Researcher: What is the starting design, and how does it sit on the target?

The target is a tail terminator from Micrococcales, or possibly one domain of it: MGFTSDLLTGLAEHLTGAGIGLTWRPTGLYTADETGILLQTVPTTPDRVVVLTPYPVTAGARSDVVQGVQVRCRAAPGSPTPVLDLDDAIYAVLHGAENLRLGTVVVAHIWRSSATPLGPDQNRRHETSSNYYLTTAHPSAHVTD

The starting design is a 72-residue minibinder: HYKIEEIIKIAELEPTTSNGTTYREILFEVIVNGRKLPVNFFISEEGDAFHNVEVDDEEVKELIFEALKRHV

Modeller: Every structure and outcome here is a model prediction, so experiments might show different effects on binding. The binder lays its strands against those of the target. Binder residues I10, A11, L13 and L27 gather around target Y55, while binder E25 hydrogen-bonds to target Q70 and S129. Binder T16, S18 and N19 reach target R72, L118 and P120. Binder P38, N40, F42 and N52 line the target strand from S113 to L118.

Researcher: The first round changes binder E to Y at position 25. What happens?

Modeller: Predicted binding is greatly improved, and this becomes the incumbent, the best design so far. In the third strand, the glutamate hydrogen-bonds to target Q70 and S129. Tyrosine gives up Q70, but keeps a bond to S129 and also rests against it. Covering more surface while retaining a polar tip may be the advantage. Contacts shift elsewhere too: binder P38 and N40 gain packing, while T16 and N19 lose hydrogen bonds and I10 leaves target V57.

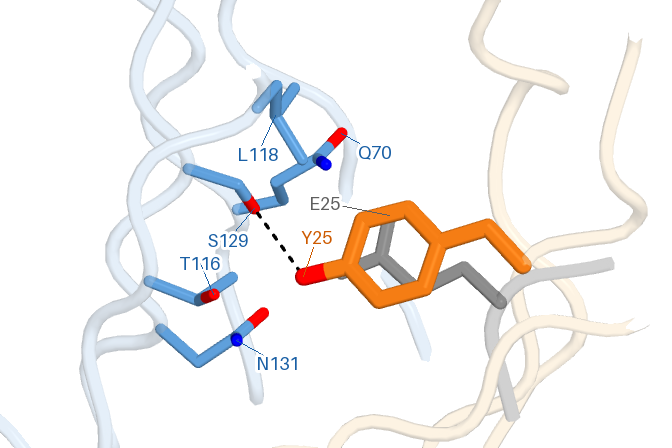
E to Y at position 25, with the old side chain in gray, the new one in orange, and target Q70, T116, L118, S129 and N131 in blue. Dashes in these pictures mark polar contacts in a single prediction; the text follows the consensus of the predictions, so the two can differ.

Researcher: With Y25 in place, what about T to V at position 16?

Modeller: That ranks far lower. This second-strand threonine only grazes target R72 and L118, and with valine the model cannot place the binder reliably. The two are similar in shape, so the missing hydroxyl may matter, but such light contacts don't explain so large an effect.

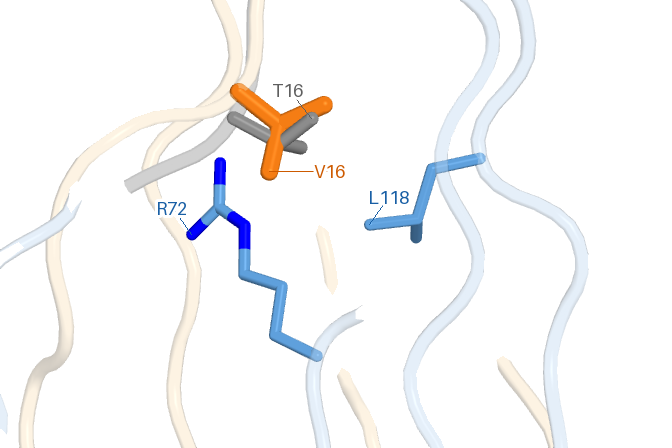
T to V at position 16, near target R72 and L118.

Researcher: How does L to S at position 13 fare, together with P to S at position 38?

Modeller: The pair is predicted to weaken binding severely, and the binding mode becomes uncertain. In the incumbent, loop residue L13 lies against target Y55 and Q70, and P38, in the fourth strand, against target S114. Small, polar serines would supply less nonpolar surface at both places, though neither edit can be blamed alone.

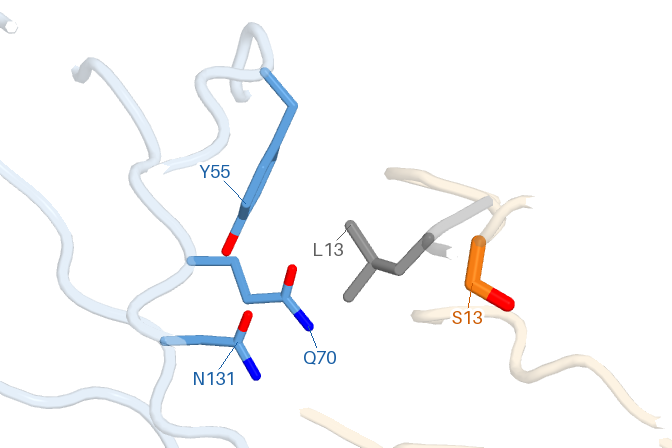
L to S at position 13, laid onto the incumbent's pose, with target Y55, Q70 and N131.

Researcher: And G to A at position 20?

Modeller: Predicted binding is essentially unchanged, so the incumbent stays. This loop glycine just brushes target Q122, and alanine makes no lasting contact. The loop seems to accept a methyl group without gaining from it.

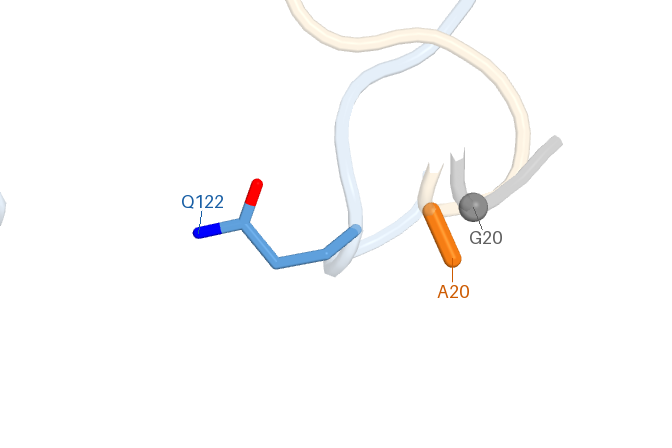
G to A at position 20, near target Q122.

Researcher: What does E to D at position 46 do?

Modeller: It ranks about level with the incumbent and is not kept. Neither residue engages the target from this loop, so shortening the side chain while preserving its charge has little to affect.

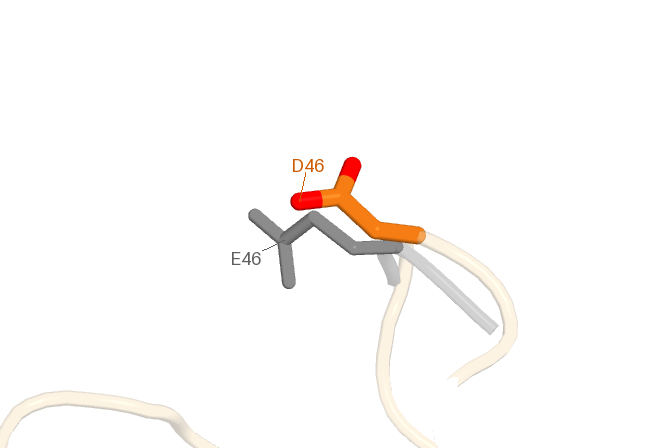
E to D at position 46, with no target residue close enough to be drawn.

Researcher: What comes of N to D at position 40?

Modeller: The edit is computed to be favorable, and it joins Y25 in the incumbent. The fourth-strand asparagine hydrogen-bonds to target S114 and N131 and leans on T116. Aspartate keeps those bonds and adds one to T116. A carboxylate accepts hydrogen bonds through both oxygens, which plausibly suits this patch of hydroxyl and amide donors. Binder Y25 also gains a bond to target N131, and binder N52 bonds to target T116 and the A115 backbone, although binder P38 slips off target S114.

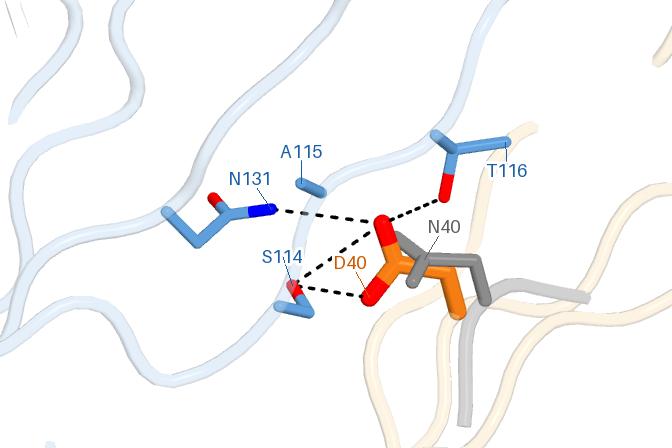
N to D at position 40, with target S114, A115, T116 and N131.

Researcher: How about L to I at position 27?

Modeller: This is expected to hurt, so leucine stays. From the third strand, leucine nestles against target Y55 and N131, whereas isoleucine only skims those two and Y133. Binder E29 also loses its hydrogen bond to target Y133. Isoleucine branches closer to the backbone, which probably puts its bulk where it meets less of the target.

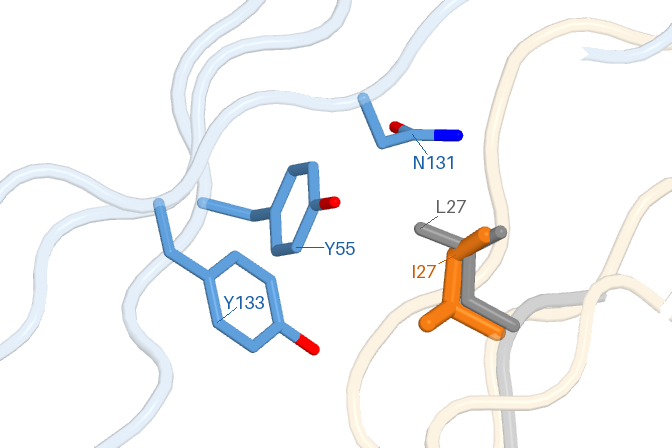
L to I at position 27, with target Y55, N131 and Y133.

Researcher: What is the result of E to F at position 14?

Modeller: Predicted binding is reduced. This loop residue hydrogen-bonds to target R72 through its backbone, and with phenylalanine only a faint contact remains. A side chain can affect a backbone bond indirectly, and the bulky ring may shift the loop out of position.

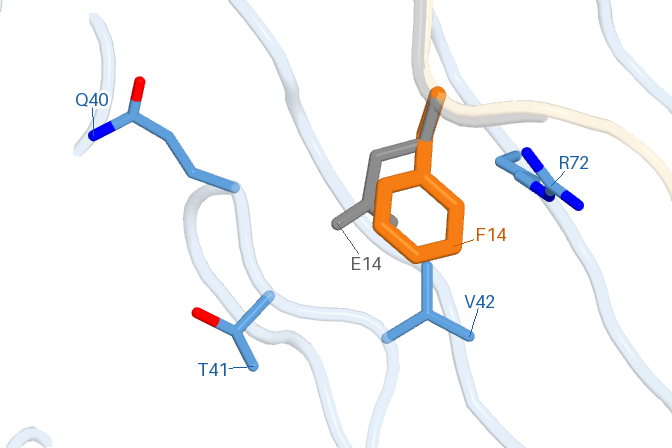
E to F at position 14, with target Q40, T41, V42 and R72.

Researcher: What if L goes to R at position 13, and F to M at position 50?

Modeller: Together they are computed to be strongly unfavorable, and no dependable arrangement of the complex emerges. Arginine puts a long, charged side chain where leucine meets target Y55 and Q70. F50, in the fifth strand, has no regular contact with the target, but could support the binder's fold. Either edit might be responsible.

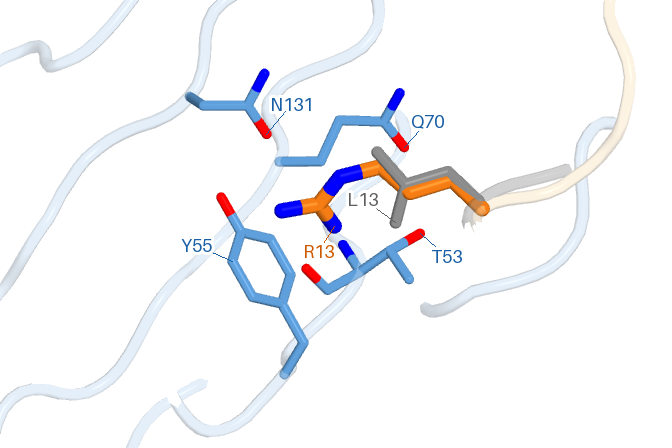
L to R at position 13, laid onto the incumbent's pose, with target T53, Y55, Q70 and N131.

Researcher: How do K to F at position 9 and S to T at position 18 compare with the incumbent?

Modeller: They rank higher, and both are carried forward with Y25 and D40. Position 9, in the first strand, stays clear of the target with either residue. In the second strand, S18 hydrogen-bonds to the backbone of target L118, while T18 bonds to that of P120. Threonine keeps the hydroxyl and generally favors strands, which may help, but the gain can't be assigned to one edit.

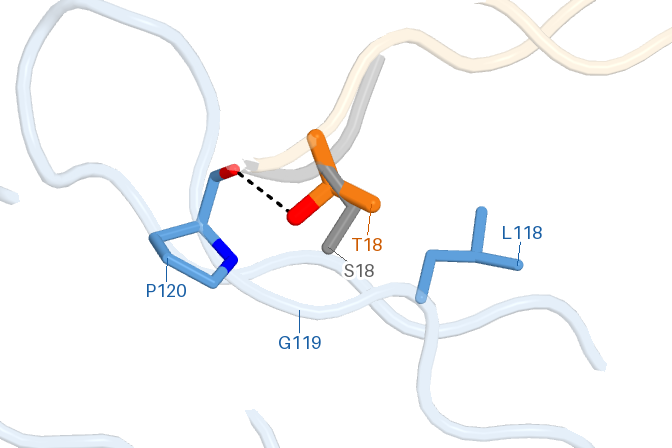
S to T at position 18, with target L118, G119 and P120.

Researcher: Back at position 14, what about E to Q?

Modeller: The edit is computed to be roughly neutral, and the incumbent keeps glutamate. Glutamine preserves the backbone bond to target R72, so the negative charge appears dispensable. Set beside phenylalanine, this suggests that what counts is a side chain that leaves the backbone in place.

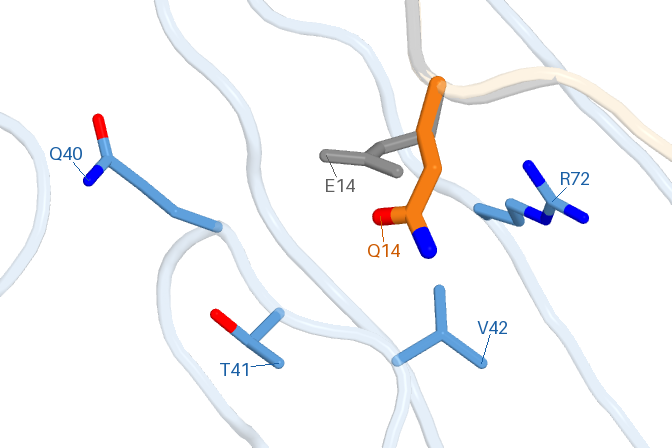
E to Q at position 14, with target Q40, T41, V42 and R72.

Researcher: And E to L at position 14, combined with L to W at position 27?

Modeller: Predicted binding is sharply reduced, and the model finds no convincing placement for the binder. Leucine could disturb the loop's bond to target R72, or tryptophan could be too large for the spot beside target Y55 and N131. This round cannot separate the two.

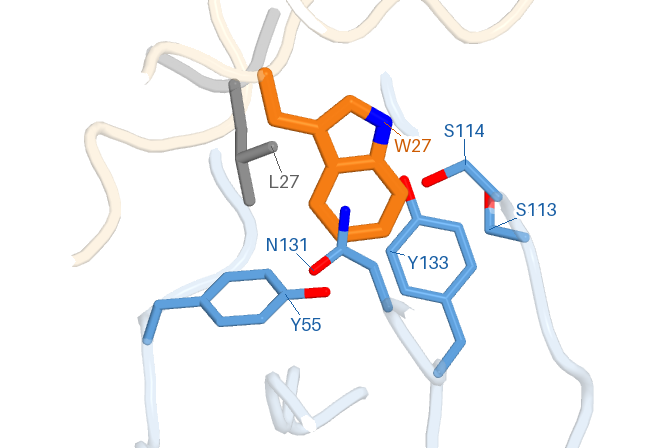
L to W at position 27, with target Y55, S113, S114, N131 and Y133.

Researcher: What does L to F at position 27 give?

Modeller: It ranks about the same, so L27 remains. Phenylalanine keeps the packing against target Y55 and N131 and extends it to S114 and Y133. Binder E29, D40 and N52 also gain packing, while T16 loses its contact with target L118. There appears to be room for a ring, but the wider contact brings no net predicted benefit.

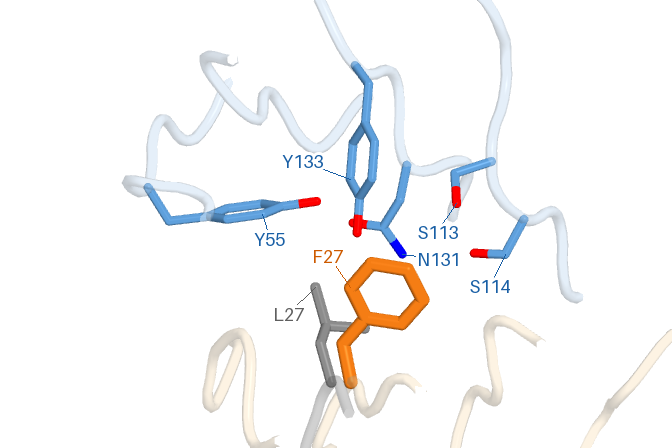
L to F at position 27, with target Y55, S113, S114, N131 and Y133.

Researcher: How does a round with P to K at position 15 and F to L at position 42 turn out?

Modeller: The combination is expected to hurt badly. The loop proline bonds to target R72 through its backbone. Lysine instead touches target L118 and forms a salt bridge with E127, but brings its positive charge close to R72. In the fourth strand, F42 covers target T116 and L118, whereas leucine hardly reaches L118. Binder Y25 also loses its bond to target N131. Repulsion, the missing ring or both may outweigh the salt bridge.

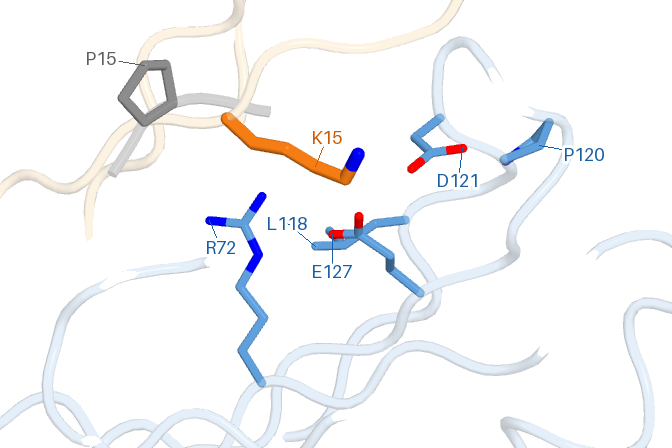
P to K at position 15, with target R72, L118, P120, D121 and E127.

Researcher: What about D to A at position 40?

Modeller: It ranks much lower. In this incumbent, aspartate hydrogen-bonds to target S114 and T116, and alanine's methyl group cannot. Further away, binder E14 and P15 lose their bonds to target R72, and binder T18 switches from the backbone of target P120 to that of L118. D40 may therefore help hold the whole interface in position.

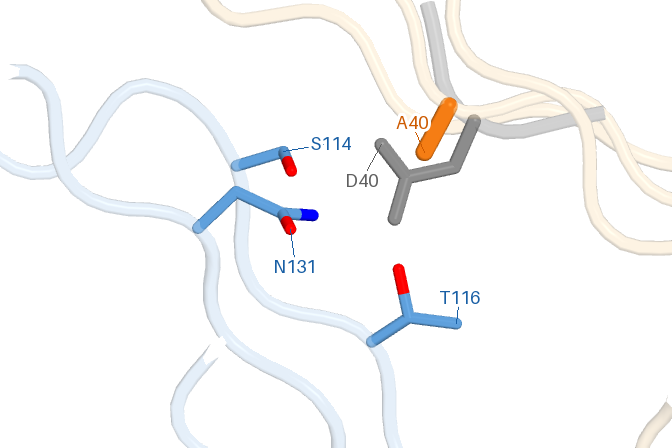
D to A at position 40, with target S114, T116 and N131.

Researcher: What follows from A to P at position 11, plus L to K at position 27?

Modeller: These are predicted to weaken binding greatly, leaving the complex poorly defined. Both original residues touch target Y55. Proline lacks a backbone NH and could distort the first strand, while lysine brings a charge to a place that accepts leucine or phenylalanine. Their separate effects are unknown.

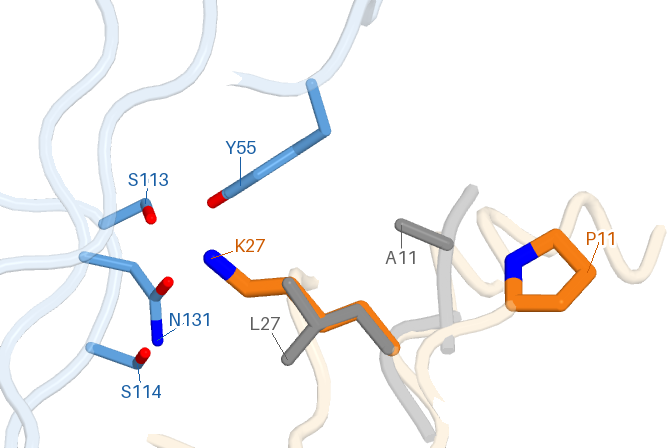
L to K at position 27 and A to P at position 11, laid onto the incumbent's pose, with target Y55, S113, S114 and N131.

Researcher: And D to S at position 40?

Modeller: Serine is computed to be very unfavorable. It makes only glancing contact with target S114, T116 and N131, and the bonds from binder E14 and P15 to target R72 disappear again. A hydroxyl alone seems insufficient. Asparagine and aspartate probably have the reach that serine and alanine lack, with the carboxylate the better partner.

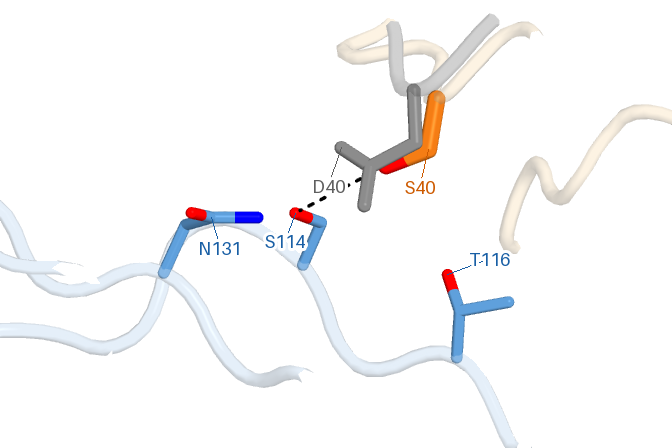
D to S at position 40, with target S114, T116 and N131.

Researcher: How does T to Q at position 16 rank?

Modeller: Lower than the incumbent. Threonine rests against target L118. Glutamine keeps that contact and adds hydrogen bonds to target R72 and the L118 backbone, so the contacts don't account for the drop. Fixing a long, flexible side chain may cost more than the bonds return. Since valine also ranks lower, threonine's compact shape and hydroxyl may both matter.

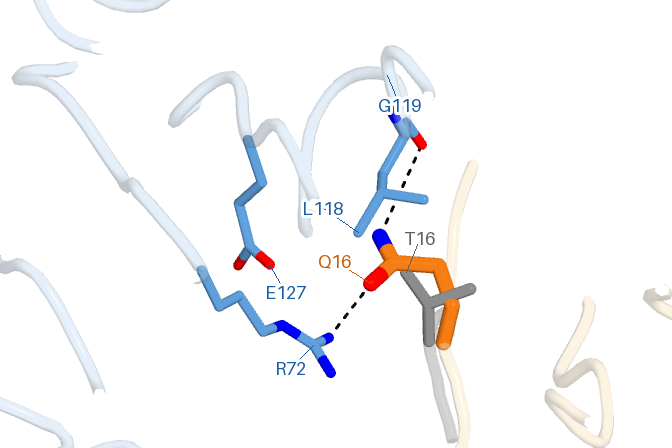
T to Q at position 16, with target R72, L118, G119 and E127.

Researcher: What happens with P to L at position 15?

Modeller: This is expected to hurt a great deal, and the binder's position on the target becomes uncertain. Proline's ring restricts the backbone and may hold its carbonyl ready for target R72. Leucine would relax that restraint, as would the earlier lysine, but here the edit stands alone.

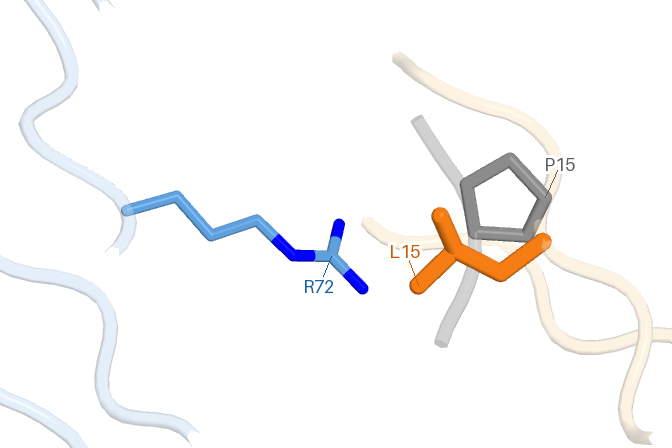
P to L at position 15, laid onto the incumbent's pose, with target R72.

Researcher: Which design comes out best overall?

Modeller: The incumbent with K to F at position 9, S to T at position 18, E to Y at position 25 and N to D at position 40. It ranks far higher than the start, and its interface is predicted with confidence.

Its sequence is: HYKIEEIIFIAELEPTTTNGTTYRYILFEVIVNGRKLPVDFFISEEGDAFHNVEVDDEEVKELIFEALKRHV

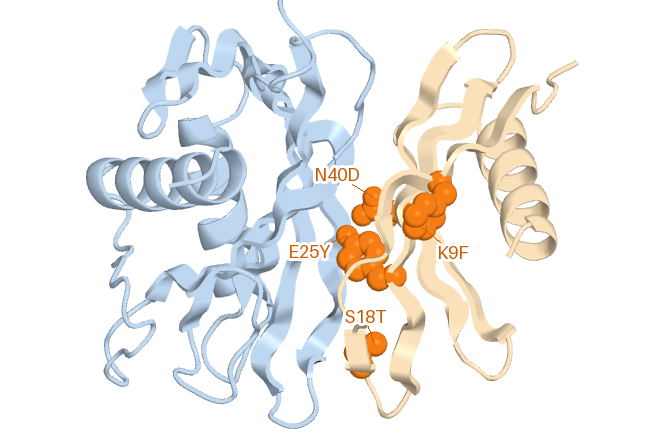
The whole final complex, with the target in pale blue, the binder in pale orange and the side chains that differ from the start as orange spheres.

Researcher: So what does this target want from a binder?

Modeller: The predictions favor tyrosine at binder position 25, lying against target S129 and bonding to S129 and N131. They favor aspartate at 40, accepting hydrogen bonds from target S114 and T116, with binder N52 bonding alongside.

Around target Y55, they favor nonpolar packing, supplied by binder I10, A11, L13 and either leucine or phenylalanine at 27. Target R72 meets the binder's backbone, best presented by glutamate or glutamine at 14 and proline at 15. Threonine at 16 and phenylalanine at 42 cover target L118, and T18 bonds to the target's P120 backbone. The support for L13, F42, T18 and F9 comes from paired edits, so it is less certain.

The predictions argue against alanine or serine at 40, isoleucine at 27, phenylalanine at 14, leucine at 15, and valine or glutamine at 16. Positive charge near target R72 is also suspect. Extra contacts alone do not ensure better predicted binding, and small edits at 20 and 46, outside the main interface, make little difference.